The starting design is a 64-residue minibinder that lays its third helix along the target, a DUF2442 domain-containing protein from Bacillota.

Target: MRILKVTPNDDYSILIEFEGGDNILFNMQRLVNTIRYSSLKDIERFKNIRIEDKTIFWQEVDSSKENMMPIMLTLDNILFALRD

Starting binder: SIFPTREEILEMIRDLIEKYKDDPIIHKAAIETYNKVKDNPSLTDKESFILLNTLLFLISLREQ

Predicted starting complex, target first:
Amino acid sequence: MRILKVTPNDDYSILIEFEGGDNILFNMQRLVNTIRYSSLKDIERFKNIRIEDKTIFWQEVDSSKENMMPIMLTLDNILFALRD
Amino acid sequence: SIFPTREEILEMIRDLIEKYKDDPIIHKAAIETYNKVKDNPSLTDKESFILLNTLLFLISLREQ
């Protein structure tokens, strides 16, 4: 299933809308407190989302910040995290 | 390209294998991830990064 749209919210959740009408609300509030995702606490960066196929990317807004590996979540990552 | 090269990804995973040698769950996952990238030279840089990203994501889930 292809991701149609991802909407970031001020509470660090993302709404993922799929072709076919299904939606997932993924809460990243705890994840942004971890080392790898902590730069997403910057709400401007958290809202700077790109989608490529089944992958969500958070782009750097400041190109002068070198060595910033892209932050990504795949659909498989999200579905794994939501298993319970 | 926005992705690290395959060789850079292998180096990052080697660092994670050493860093997490005392966590049996992450250590095993890191070794498996390393072998998937090493043993599949036809993977693109994006495909290799997705494997590394999944390992980093699992580490973050255990951290939270």
């Amino acid at each position: 299933m292809r991701i149609l749209k991802v909407t970031p919210n001020d509470d660090y959740s993302i709404l993922i809308e799929f072709e076919g009408g299904d939606n997932i609300l993924f809460n990243m509030q705890r994840l942004v407190n971890t080392i790898r995702y902590s730069s997403l606490k910057d709400i401007e960066r958290f809202k700077n989302i790109r989608i490529e196929d089944k992958t969500i990317f958070w782009q750097e807004v400041d190109s002068s910040k070198e060595n910033m590996m892209p932050i990504m979540l795949t659909l498989d990552n999200i579905l794994f995290a939501l298993r319970d | 390209s926005i992705f690290p090269t395959r060789e850079e990804i292998l180096e990052m995973i080697r660092d994670l294998i050493e860093k997490y040698k005392d966590d049996p769950i992450i250590h095993k996952a890191a070794i498996e991830t390393y072998n998937k990238v090493k043993d599949n030279p036809s993977l693109t840089d994006k495909e290799s990064f997705i494997l590394l990203n999944t390992l980093l994501f699992l580490i973050s889930l255990r951290e939270q």

Binder Phe49 rests on target Met69, Pro70 and Met72, while binder Phe57, Leu58 and Leu61 meet the target helix bearing Asn77, Phe80 and Ala81. All structures and binding outcomes here are computed predictions, not measurements.

Each step mutates the parent sequence, the best binder so far, and is compared with it. Mutations carry forward only where stated.

## Step 1

Q: What follows from valine in place of Ile2 and glutamate in place of Gln64, at the binder's ends?

A: Affinity is expected to stay about level. Val2 settles against target Pro70, while Glu64 gives up hydrogen bonds to target Arg30 and Leu31.

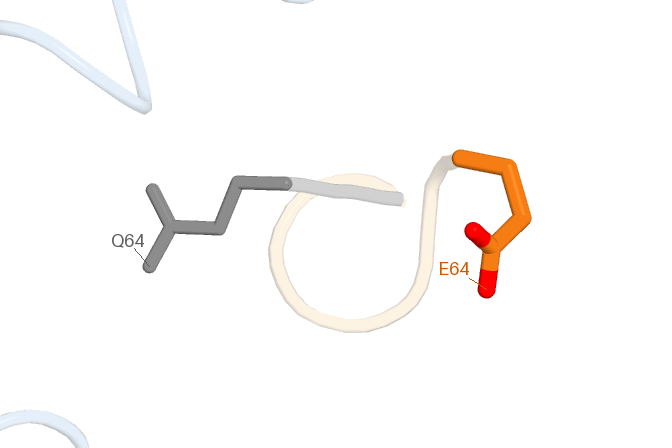
Glutamate in place of Gln64, with the old binder overlaid on the new pose: old side chain gray, new orange, and no target residue (otherwise blue) near enough to draw. Here and below, any dashes link polar atoms that lie close in one sampled model; the description keeps to bonds found in a majority of the models.

## Step 2

Q: How do threonine in place of Asn53 and alanine in place of Leu56, in helix 3, fare?

A: They are predicted to diminish binding. Thr53 loses hydrogen bonds to target Arg36, Asn77 and the Met72 backbone, a plausible cost. Ala56 still meets target Arg36, with a smaller side chain.

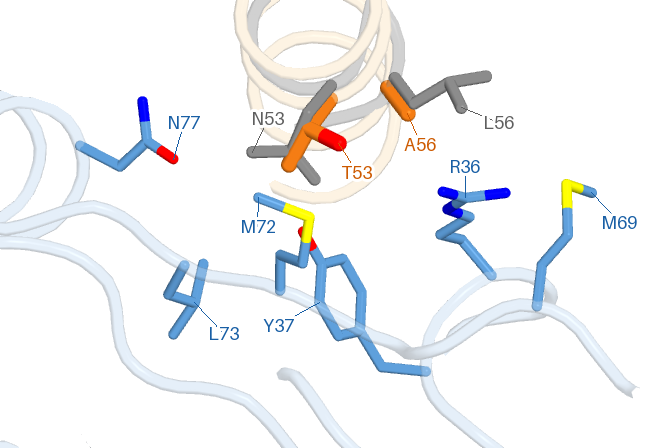
Threonine in place of Asn53 and alanine in place of Leu56, near target Arg36, Met72 and Asn77.

## Step 3

Q: What about isoleucine in place of Leu10 (helix 1) and leucine in place of Ile50 (helix 3)?

A: Predicted binding hardly changes. Position 10 has no lasting target contact, and Leu50 keeps target Met72 while losing Thr74.

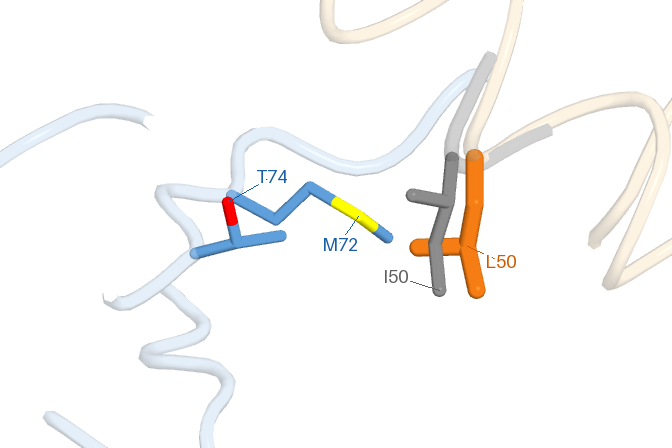
Leucine in place of Ile50, near target Met72 and Thr74.

## Step 4

Q: Helix 3 takes valine in place of Phe49 and arginine in place of Glu63. What happens?

A: The pair is expected to reduce affinity sharply. The smaller Val49 misses target Pro70, and Arg63 abandons target Thr34 and Ile35. Either loss could matter.

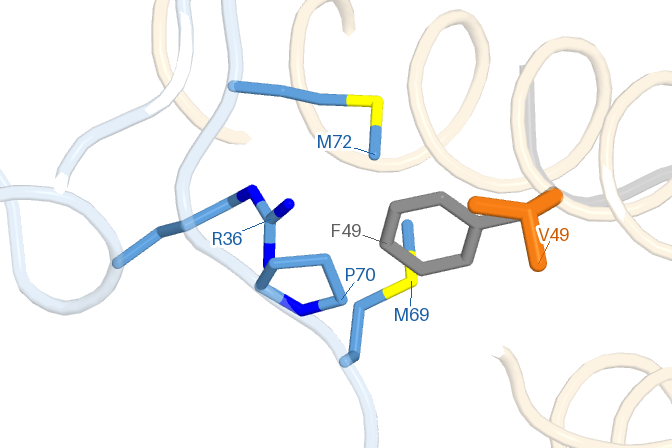
Valine in place of Phe49, near target Met69, Pro70 and Met72.

## Step 5

Q: What comes of glutamine in place of Met12 (helix 1) and proline in place of Leu51 (helix 3)?

A: They are predicted to boost binding, and both enter the parent sequence. Gln12 keeps target Met69, and Pro51, usually a helix breaker, has no stable target contact. Binder Leu61 gains target Ala81, but does so in steps 1 to 3 too, so the contacts leave this unexplained.

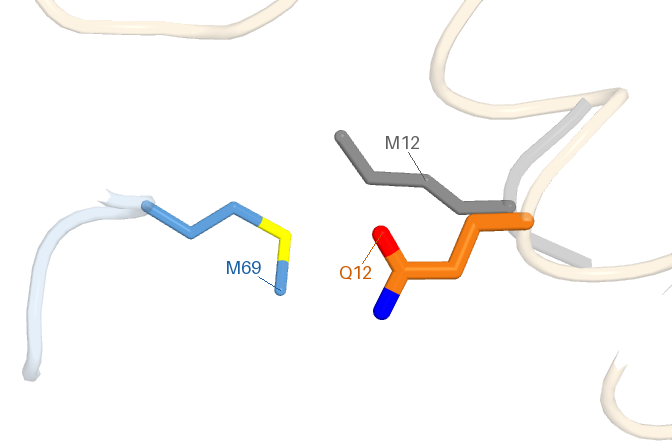
Glutamine in place of Met12, near target Met69.

## Step 6

Q: How do leucine in place of Phe3 (opening loop) and isoleucine in place of Leu58 (helix 3) fare?

A: Reduced affinity is expected. Leu3 lets go of target Phe57 and Pro70, and Ile58 only grazes target Phe80, suggesting poorer hydrophobic packing.

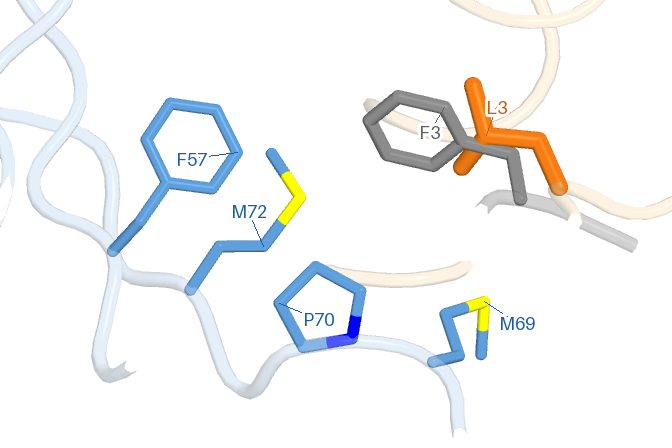
Leucine in place of Phe3, near target Phe57 and Pro70.

## Step 7

Q: What about glutamine in place of both Arg6 and Glu8 (helix 1), with serine in place of Thr54 (helix 3)?

A: These are expected to enhance affinity, and all carry forward. Ser54's hydroxyl preserves the hydrogen bond to target Asn77, and Gln8 brushes target Met68. Binder Pro4 and Phe57 gain target Met68 and Leu31, respectively. No single mutation can be credited.

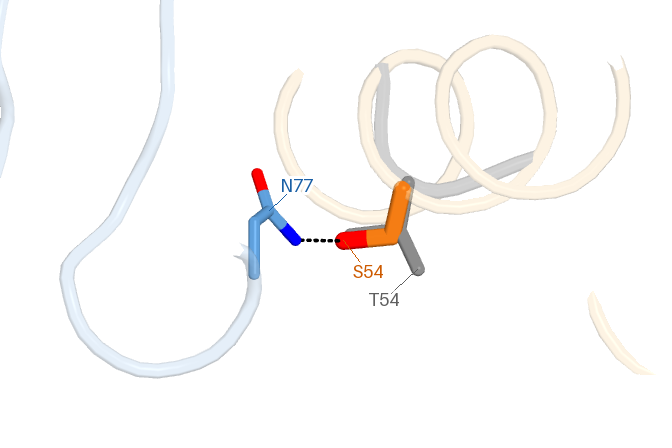
Serine in place of Thr54, near target Asn77.

## Step 8

Q: What follows from lysine in place of Thr5 (opening loop) and isoleucine in place of Lys46 (helix 3)?

A: The prediction is diminished binding. Uncharged Ile46 cannot keep the salt bridge to target Glu52, a likely cause, though Lys5 also loses a faint contact with target Met68.

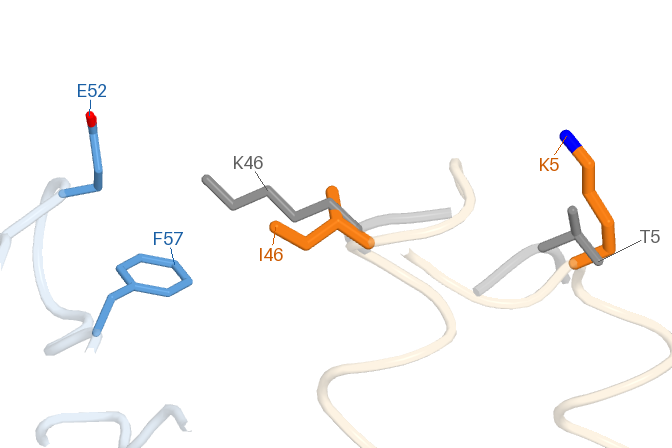
Isoleucine in place of Lys46 and lysine in place of Thr5, with target Glu52 and Phe57.

## Step 9

Q: What happens with methionine in place of Ile2, threonine in place of Phe57 and tryptophan in place of Glu63?

A: They are expected to reduce affinity. The pose shifts, and Thr57 hydrogen-bonds to target Arg36 and Tyr37 but loses the ring's nonpolar contacts with target Leu31, Leu73 and Ala81. Met2 trades target Pro70 for Asn67, and Trp63 disengages.

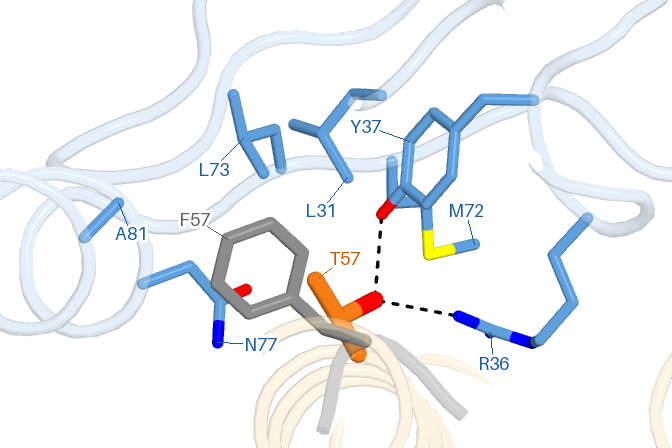
Threonine in place of Phe57, near target Leu31, Arg36 and Tyr37.

## Step 10

Q: How about tyrosine in place of Ile2, leucine in place of Phe49 and threonine in place of Phe57?

A: This set is predicted to diminish binding greatly. In a shifted pose, Tyr2 loses target Pro70 and Leu49 holds only target Met69. Thr57's hydrogen bonds apparently cannot offset the missing packing.

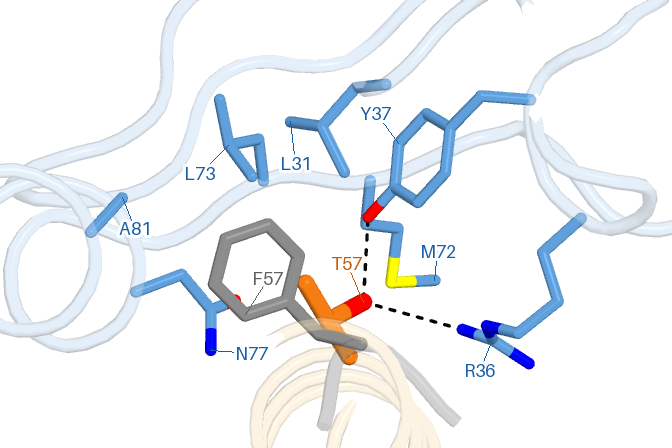
Threonine in place of Phe57, near target Tyr37, Leu73 and Asn77.

## Step 11

Q: Helix 3 takes isoleucine in place of Ser54, asparagine in place of Leu56 and phenylalanine in place of Leu58. What results?

A: Much lower affinity is expected. Lacking a hydroxyl, Ile54 drops the hydrogen bond to target Asn77, which may contribute. Asn56 adds one to target Arg36, and Phe58 retains target Phe80.

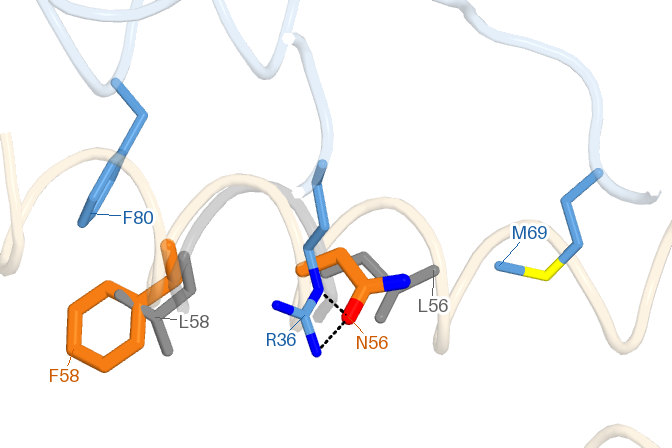
Asparagine in place of Leu56 and phenylalanine in place of Leu58, near target Arg36 and Phe80.

## Step 12

Q: What about phenylalanine in place of Ile2 and, late in helix 3, valine in place of Leu61?

A: Together they are predicted to diminish binding markedly. Phe2 loses target Pro70, and Val61, probably too short, loses target Phe80 and Ala81.

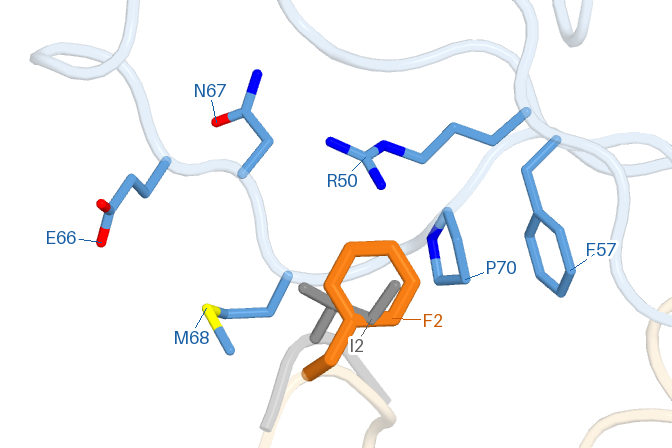
Phenylalanine in place of Ile2, with target Met68 and Pro70.

## Step 13

Q: How do methionine in place of Thr5, aspartate in place of Leu56 and phenylalanine in place of Leu61 fare?

A: They are expected to reduce affinity steeply, although Asp56 forms a salt bridge with target Arg36 and Phe61 keeps its partners. Met5 slips off target Met68, and binder Ser54 loses its hydrogen bond to target Asn77, hinting at a disturbed fit.

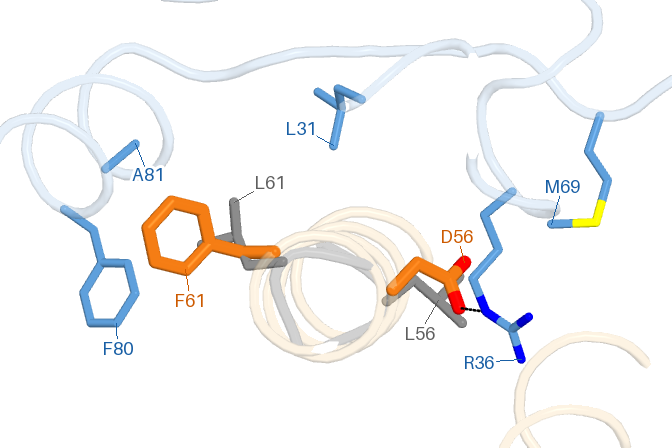
Phenylalanine in place of Leu61 and aspartate in place of Leu56, near target Arg36, Phe80 and Ala81.

## Step 14

Q: The opening loop takes proline in place of Ile2 and phenylalanine in place of Pro4. What follows?

A: Binding is predicted to diminish. Pro2 leaves target Pro70, and Phe4 swaps target Met68 for Met69. Relocating a rigid proline may reshape the loop.

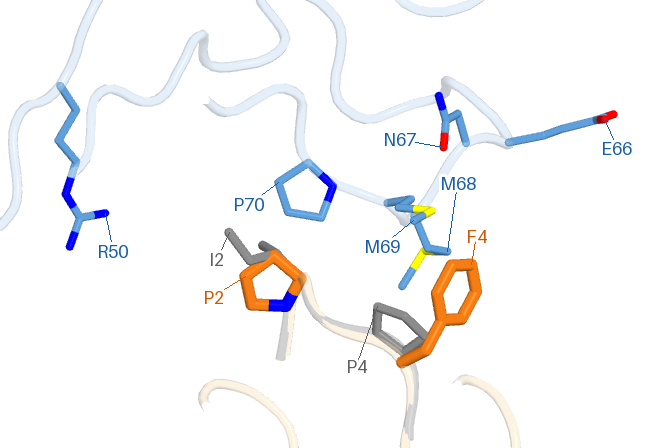
Proline in place of Ile2 and phenylalanine in place of Pro4, near target Met68, Met69 and Pro70.

## Step 15

Q: What comes of glutamine in place of Ile2 and methionine in place of Gln12?

A: The pair is expected to enhance affinity and joins the parent sequence. Restored Met12 touches target Met69 as glutamine does, and Gln2 merely skims the target loop from Asn67 to Pro70. The contacts offer no clear reason.

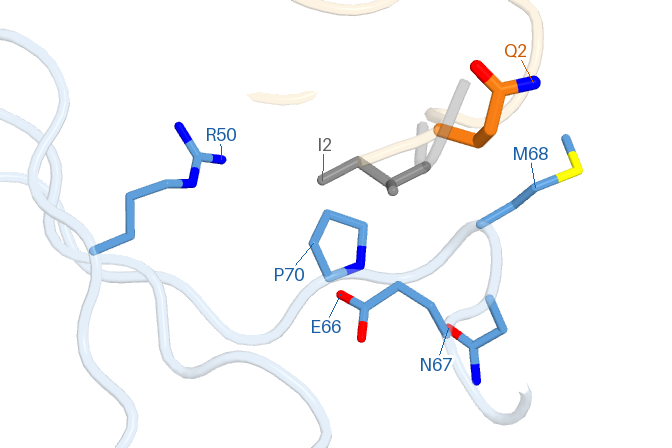
Glutamine in place of Ile2, near target Asn67, Met68 and Pro70.

## Step 16

Q: What happens with isoleucine in place of Phe49 and histidine in place of Glu63?

A: Strongly diminished binding is predicted. Ile49 misses target Pro70, and His63 leaves target Thr34 and Ile35. As in step 4, binder Asn53 loses its hydrogen bond to the target Met72 backbone, suggesting that the effects spread.

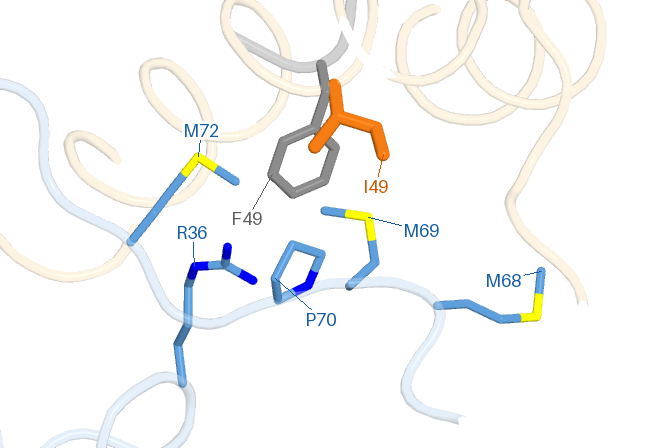
Isoleucine in place of Phe49, near target Met69, Pro70 and Met72.

## Step 17

Q: How about serine in place of Pro4 and phenylalanine in place of Leu56?

A: They are expected to reduce affinity substantially. Ser4 releases target Met68. Bulky Phe56 adds target Met69 but may unsettle nearby packing, as binder Phe49 loses target Met72.

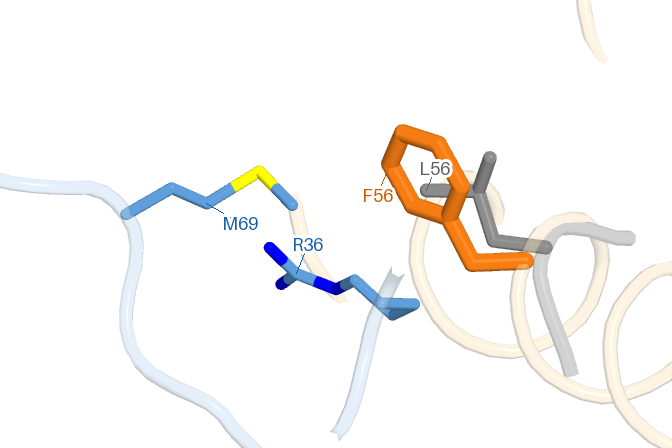
Phenylalanine in place of Leu56, near target Arg36 and Met69.

## Step 18

Q: What follows from glutamate in place of Phe3, lysine in place of Phe57 and phenylalanine in place of Gln64?

A: These are predicted to diminish binding severely. The binder cannot be placed reliably, so its contacts are unknown. Charged Lys57 would plausibly suit the nonpolar patch of target Leu31, Leu73 and Ala81 poorly.

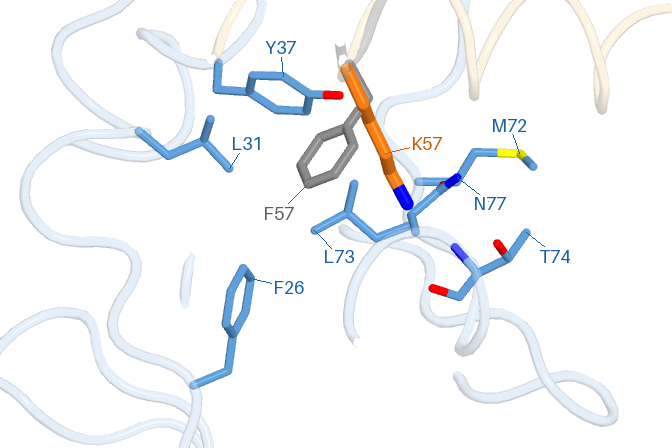
Lysine in place of Phe57, overlaid on the parent's pose, near target Leu31, Tyr37 and Leu73.

## The resulting binder

The best design comes from step 15 and is predicted to bind far better than the start. It carries glutamine in place of Ile2, Arg6 and Glu8, proline in place of Leu51 and serine in place of Thr54.

Final binder: SQFPTQEQILEMIRDLIEKYKDDPIIHKAAIETYNKVKDNPSLTDKESFIPLNSLLFLISLREQ

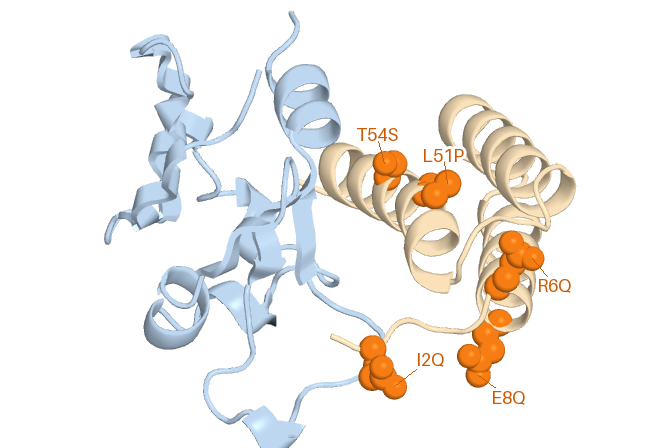
The final complex, target pale blue and binder pale orange, with side chains that differ from the start as orange spheres.

Because mutations always come in groups, each position's role is inferred. The predictions favor aromatic rings at binder positions 49 and 57, the first against target Met69, Pro70 and Met72, the second among target Leu31, Tyr37, Leu73 and Ala81. They favor leucine at 56 beside target Arg36, and at 58 and 61 against target Phe80, with binder Phe3 and Pro4 covering the target's Met68 to Pro70 loop.

The preferred polar groups are Lys46 for target Glu52, Asn53 and a small hydroxyl side chain at 54 for target Asn77, and Glu63 for the target Ile35 backbone. The predictions argue against removing these partners, shrinking the rings, or trading helix 3's nonpolar side chains for polar ones, even when a new hydrogen bond or salt bridge appears.